# Tuning a nanobody against a NIPSNAP family protein

The target is a NIPSNAP family protein from Actinomycetes, possibly a single domain of it. The site considered here consists of helical surfaces, the loop between them and neighboring strand residues.

Target sequence: MITCVVDYTIDAAKVAEFERFAQRWIELVNEHGGTHHGYFLPSEGASDKALALFSFPSLAAYEEYRQLFGVHPDFVAADKIRDDSGCVLRYERSFMRPLLPD

Starting nanobody: QVQLQESGGGLVQAGGSLRLSCAASGNSLSIVSAGWYRQAPGKEREFVAGIFKKTTYYADSVKGRFTISRDNAKNTVYLQMNSLKPEDTAVYYCAANIRGDFTAYWGQGTQVTVSS

The two are predicted to dock like this:
Amino acid sequence: MITCVVDYTIDAAKVAEFERFAQRWIELVNEHGGTHHGYFLPSEGASDKALALFSFPSLAAYEEYRQLFGVHPDFVAADKIRDDSGCVLRYERSFMRPLLPD
Amino acid sequence: QVQLQESGGGLVQAGGSLRLSCAASGNSLSIVSAGWYRQAPGKEREFVAGIFKKTTYYADSVKGRFTISRDNAKNTVYLQMNSLKPEDTAVYYCAANIRGDFTAYWGQGTQVTVSS
Repeated sequence: MITCVVDYTIDAAKVAEFERFAQRWIELVNEHGGTHHGYFLPSEGASDKALALFSFPSLAAYEEYRQLFGVHPDFVAADKIRDDSGCVLRYERSFMRPLLPD
Repeated sequence: QVQLQESGGGLVQAGGSLRLSCAASGNSLSIVSAGWYRQAPGKEREFVAGIFKKTTYYADSVKGRFTISRDNAKNTVYLQMNSLKPEDTAVYYCAANIRGDFTAYWGQGTQVTVSS
């Protein structure tokens, strides 16, 4: 089990667009061999930081999943939400070993 | 290290056909998935077609007219464009995902111009 952590810097004026982007990606991960643990949006503190966590059985499984990016219409449509709105200013991905509660 | 090179663009009359090619070069490479995109002047880049394993995907605007295919022996992806319309005029870009790489690769684009 490997967990991908995505640290987003978002446009604080476009949180609604980011939420639509996030909902689509939750669905895509769950439909395509992953387990999404959720998006965490600004509430108190920084107005422009968000976090997403999702897991795959292995990096090899994640690599297979990545091959749908840019070629599967649902993935293209999800990326278009970000690209049209500009809601994501930058992001960083990290792969971590999960230690999750039962 | 991995480079994608599009070819086959040009000027064609409405109703005509063109075949675009996207050749990948580099050591020990394997294209896993590929797509074609296009961008007309003053417009956003849009998805045209994609291929992953045996499955093909098409934008509604080109469905039934365009066919994506691949030749694994040549590391080449094709876009057969039939019944071309002036609205298909754009720079066409290929993109590919390579086995073992988390970054997609893009070509420089090839111009397609469809005259009425």

Residues are numbered sequentially along each chain, not by an antibody scheme. All structures and effects below came from computational prediction, and real binding may differ. Every change was made in the nanobody, and each mutant was compared with the running best. Initially that was the starting design, which could not be placed reliably on the target.

## S33W/F52S

S33 in CDR1 became tryptophan and F52 in CDR2 became serine; neither had known contacts. The pair was predicted to be deleterious. The binding mode stayed uncertain, so neither the added bulk nor the lost ring could be singled out.

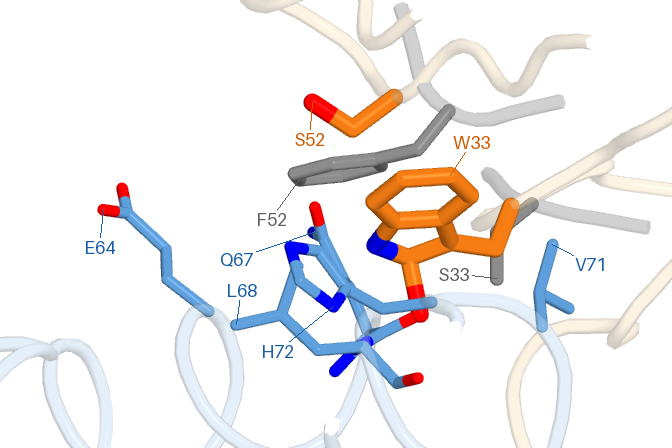
S33W/F52S with target E64, Q67, L68, V71 and H72; in close-ups, old side chains are gray, new ones orange and target residues blue. In every panel, a dashed line is a polar contact in that particular model; the description keeps to bonds found in a majority of the models.

## R99A

This change removed a positive charge from CDR3, where R99 had no established partner. The prediction was neutral, and the nanobody still lacked a dependable placement.

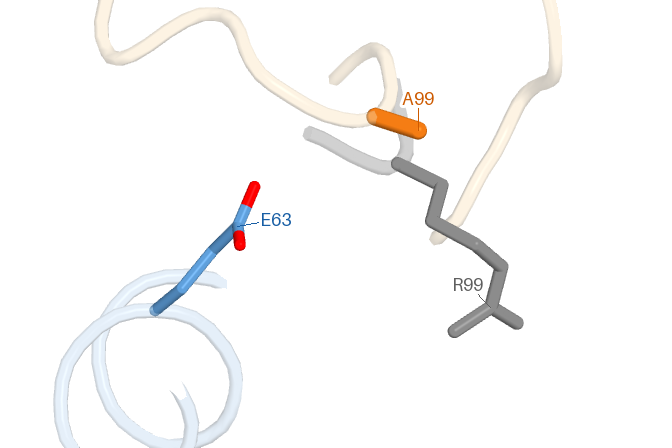
R99A with target E63.

## I98V/F102Y

In CDR3, I98 was shortened and F102 gained a hydroxyl, both without a known prior contact. Together they were predicted to be neutral. V98 found no lasting partner, while Y102 lay against target R66 and hydrogen-bonded to it through the main chain. These contacts brought no overall gain.

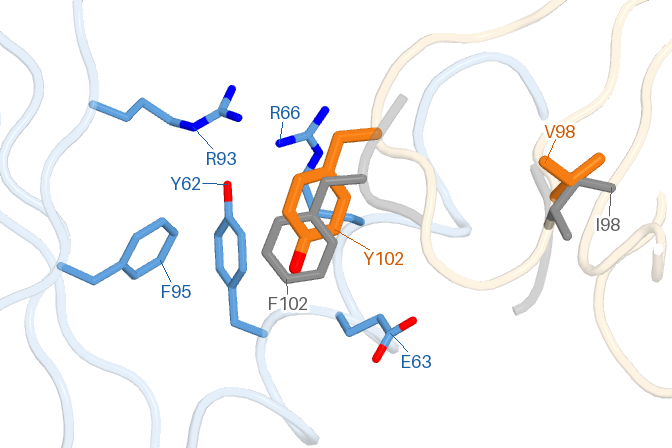
I98V/F102Y with target Y62, E63, R66, R93 and F95.

## S33R/T103N

Arginine replaced S33, and asparagine replaced T103 in CDR3, both at positions with unresolved contacts. A deleterious effect was predicted. No trustworthy complex emerged to explain it.

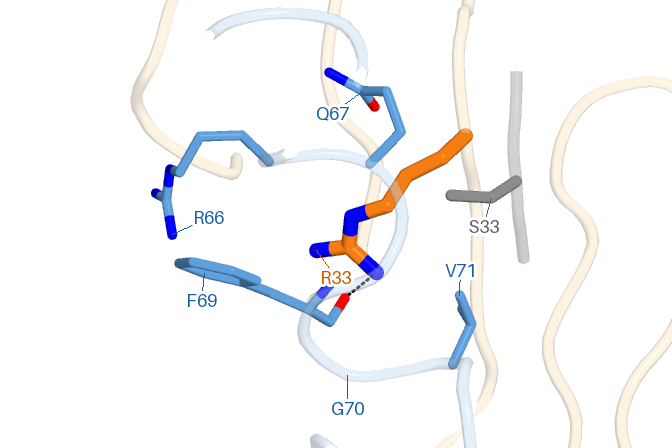
S33R with target R66, Q67, F69, G70 and V71.

## I51T/F102G

This mutant gave up hydrophobic side chains at I51 in CDR2 and at F102, neither with an assigned partner. It was predicted to be deleterious. Its placement remained unclear, though losing nonpolar packing or loosening CDR3 with glycine might have contributed.

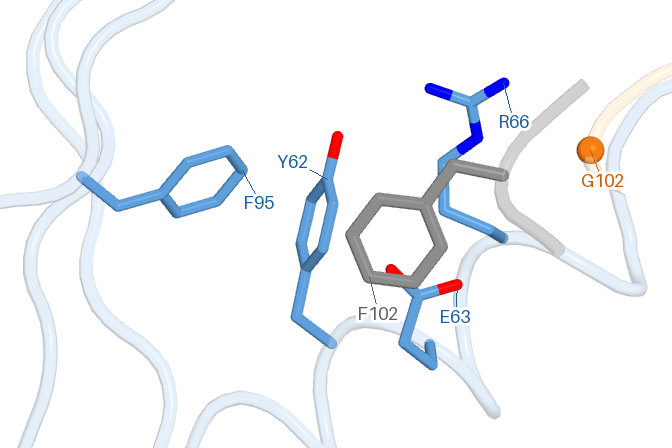
F102G with target Y62, E63, R66 and F95.

## S33R/G100F

Two small residues with unknown contacts, S33 and G100 in CDR3, received large side chains. The combination came out as deleterious in the prediction, with no reliable structure to show why.

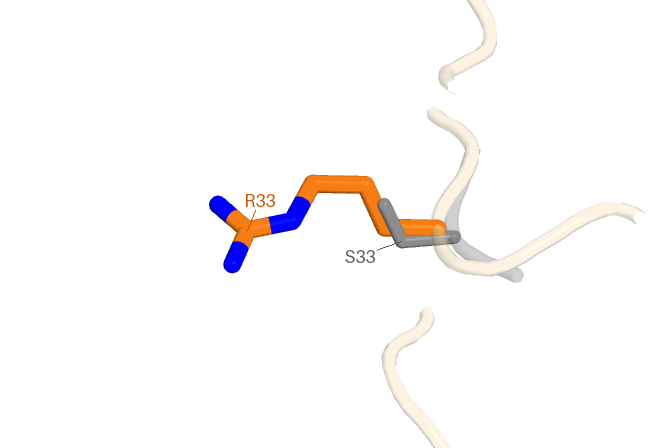
S33R, with the old binder superimposed on the new pose and no target residue near enough to draw.

## F102L

Leucine replaced the ring of F102, whose partners were still undefined. The predicted effect was neutral. The binding mode remained uncertain, but in this background an aliphatic side chain apparently served as well as an aromatic one.

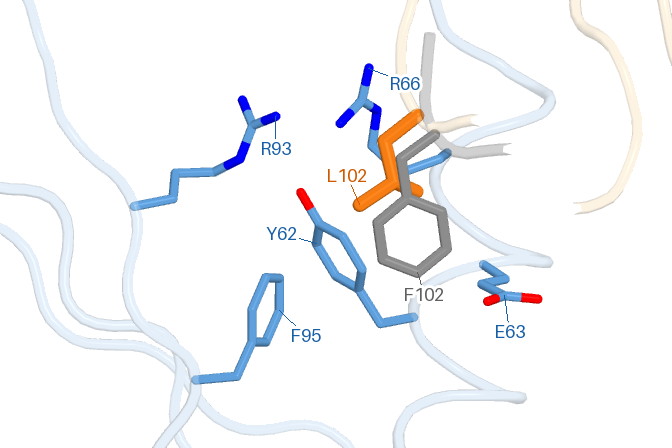
F102L with target Y62, E63, R66, R93 and F95.

## N97M

N97 in CDR3, with no assigned contact, exchanged its amide for a nonpolar thioether. This was predicted to be deleterious. Lost hydrogen-bonding capacity was one possible cause, though the model was too uncertain to show it.

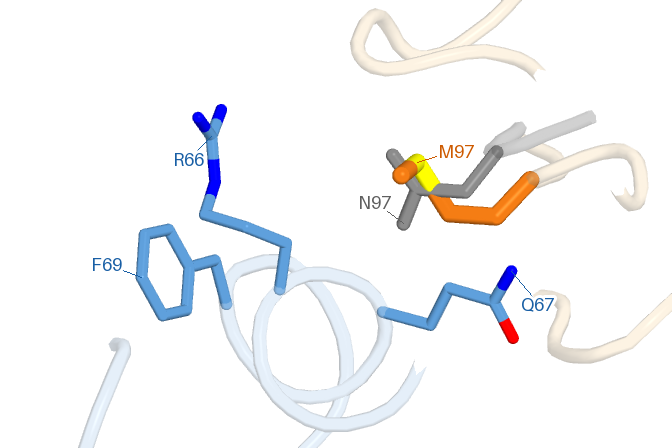
N97M with target R66, Q67 and F69.

## G35V

A branched side chain was added at G35 in CDR1, which had no known partner. The prediction marked it as deleterious. Valine may have crowded its surroundings, but no dependable complex supported that reading.

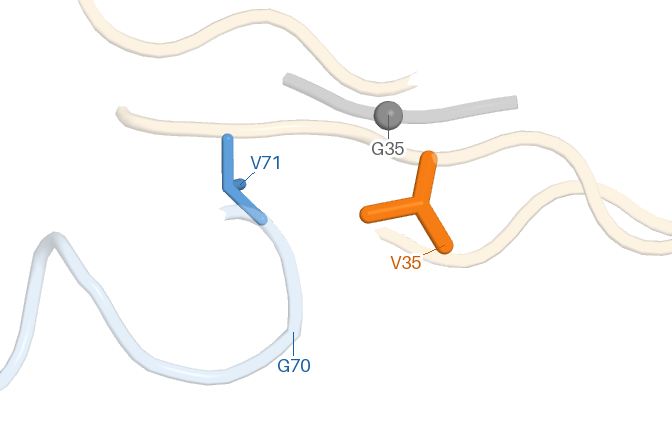
G35V with target G70 and V71.

## S33R/F102W

Arginine at S33 was combined with a larger ring at F102, the contacts of both still unknown. The mutant was predicted to be deleterious and gained no clear placement. Arginine at 33 had now appeared in several unfavorable pairs, but never alone.

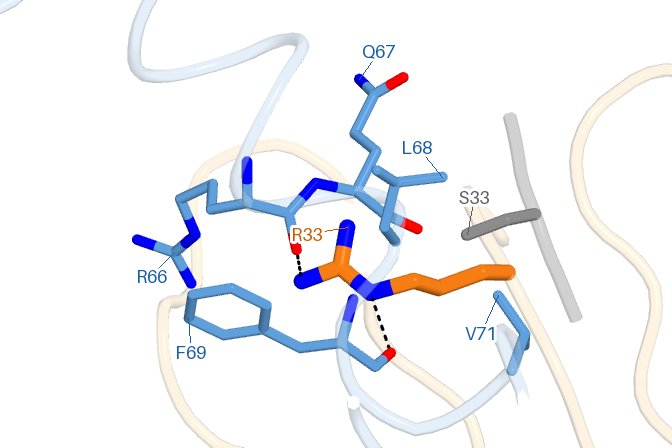
S33R with target R66, Q67, L68, F69 and V71.

## S33Y

S33, still without a defined partner, became tyrosine. The change was predicted to be deleterious. Although the structure stayed uncertain, this single change, alongside the tryptophan and arginine pairs, suggested that position 33 had little room for bulk.

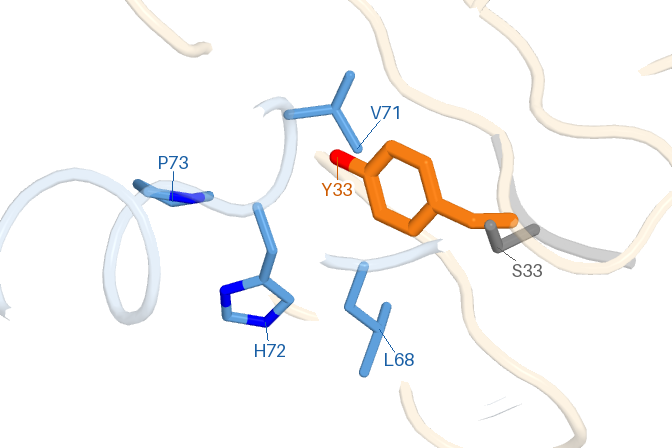
S33Y with target L68, V71, H72 and P73, the old binder superimposed on the new pose.

## V32A/G100N

V32 in CDR1 shrank to alanine and G100 became asparagine; neither had established contacts. The pair was predicted to be strongly beneficial and became the running best.

The nanobody now had a defined interface. A32 rested against target Q67, and the N100 backbone hydrogen-bonded to target E63. The smaller alanine may have let CDR1 approach the helix, while replacing glycine may have steadied CDR3. Neither change was tested alone, so the credit belonged to the pair.

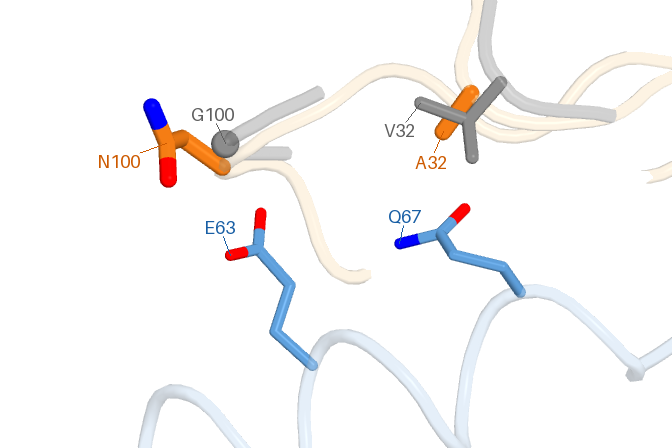
V32A/G100N with target E63 and Q67.

## G50L/N97D

G50 in CDR2 only grazed target V71, and N97 hydrogen-bonded to the backbone of target F69. Changing them to leucine and aspartate was predicted to be deleterious.

L50 met target V71 and H72, while D97 lay against Q67 and G70 and hydrogen-bonded to the G70 and V71 backbone. The nanobody shifted, and its S33 lost contact with Q67 and V71. Leucine may have wedged the surfaces apart. Alternatively, the amide at 97 may have mattered, since neither aspartate nor methionine can donate a side-chain hydrogen bond.

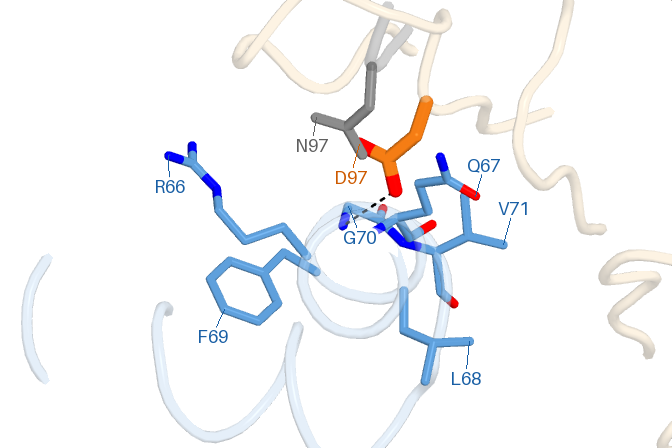
N97D with target R66, Q67, L68, F69, G70 and V71.

## Y57W

Y57 in CDR2 lay across target V71, H72 and P73. Tryptophan here was predicted to be beneficial and was carried forward.

W57 touched only H72. Elsewhere, the nanobody's N97 met target Q67, its A104 met G70, and framework Y37 moved its hydrogen bond from the G70 backbone to that of V71. Its S33 stopped resting on Q67, and framework E44 lost a salt bridge to target K80. The broader ring may have suited the histidine, but these mixed exchanges did not clearly explain the gain.

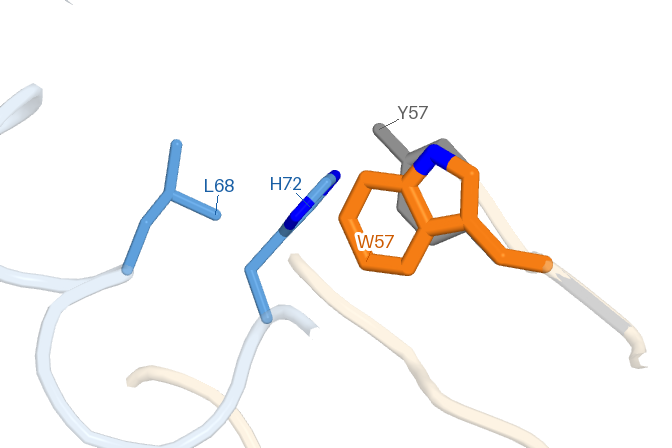
Y57W with target L68 and H72, the old binder superimposed on the new pose.

## F52Y/A104S

F52 sat against target Q67 and L68, and A104 in CDR3 against target G70. Each gained a hydroxyl. The predicted effect was beneficial, making this mutant the running best.

Y52 kept the ring's contacts and hydrogen-bonded to target E64, while S104 hydrogen-bonded to target R66. The nanobody shifted, restoring S33 against Q67, the Y37 bond to G70 and the E44 salt bridge to K80. In exchange, N97 no longer rested on Q67, nor F102 on R66. Hydroxyls plausibly suited these charged helix residues, though their separate contributions were unknown.

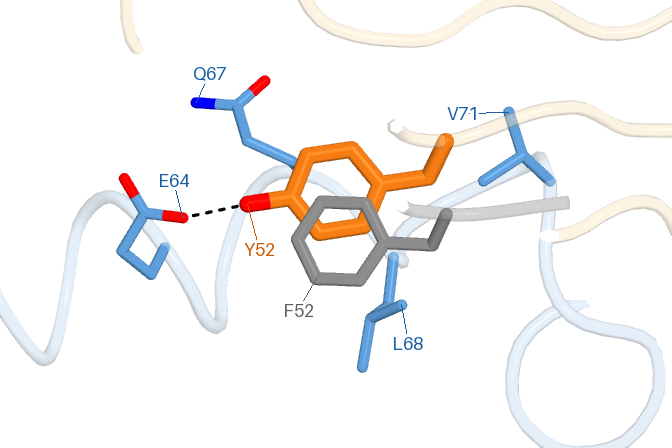
F52Y with target E64, Q67, L68 and V71.

## I98L

I98, which had no persistent target contact, became its isomer leucine. The change was predicted to be neutral. L98 merely brushed target Q67, consistent with a peripheral position.

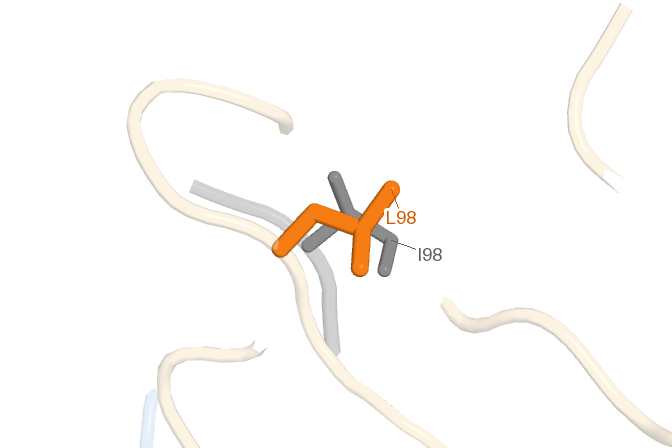
I98L, with no target residue near enough to draw.

## S33G/I98L

S33 hydrogen-bonded to the backbone of target Q67 and lay against Q67 and V71, while I98 made no lasting contact. Glycine and leucine at these positions gave a neutral prediction.

G33 bonded to Q67 through its own backbone, and L98 skimmed target E63 and Q67. The nanobody's N97 regained contact with Q67, and its R99 formed a salt bridge with E63. These gains may have offset the lost serine contacts, suggesting that smallness mattered more at 33 than the hydroxyl.

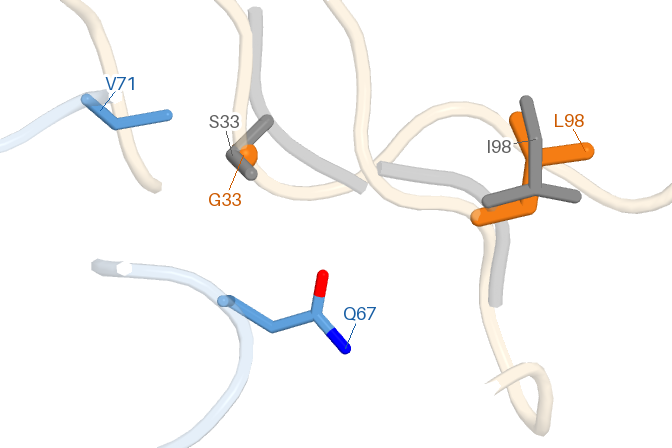
S33G/I98L with target Q67 and V71.

## K54S

K54 in CDR2, which did not consistently reach the target, became serine. This was predicted to be neutral. S54 also stayed clear, so the charge probably contributed little.

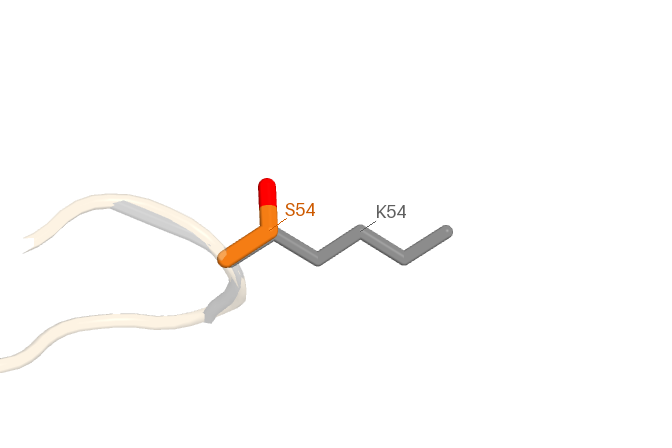
K54S, with no target residue near enough to draw.

## The resulting design

The best design was the F52Y/A104S mutant, which also carried V32A/G100N and Y57W. It was predicted to be far better than the start, with moderate confidence in its interface.

Final sequence: QVQLQESGGGLVQAGGSLRLSCAASGNSLSIASAGWYRQAPGKEREFVAGIYKKTTWYADSVKGRFTISRDNAKNTVYLQMNSLKPEDTAVYYCAANIRNDFTSYWGQGTQVTVSS

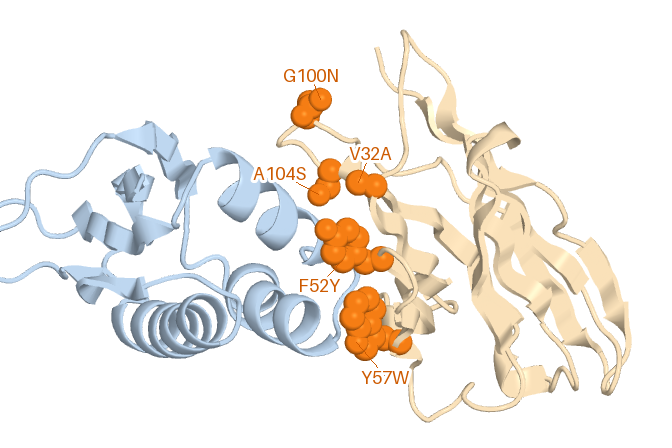
The final complex, with the target pale blue, the nanobody pale orange and side chains differing from the start as orange spheres.

## What the predictions favor

On the target's charged helix, the predictions favored complementary polar groups. Target E64 took a hydrogen bond from the nanobody's Y52 and salt bridges from K53 and R99. Target R66 bonded to N97, S104 and the F102 backbone. Small side chains at nanobody positions 32 and 33 fitted beside target Q67, and the exposed backbone of Q67, F69 and G70 was engaged by S33, N97 and Y37.

Aromatic rings supplied much of the modelled packing. The nanobody's F47 and W57 together covered target V71, H72, P73 and V76, Y52 lay on Q67 and L68, and F102 met Y62, E63 and F95. At the edge, framework E44 paired with target K80 but also sat near the like charge of D84.

The predictions argued against bulk at nanobody position 33, valine at 35 and methionine at 97, as well as leucine at 50 combined with aspartate at 97. Conservative changes at 98 and removal of the charge at 54 made little predicted difference.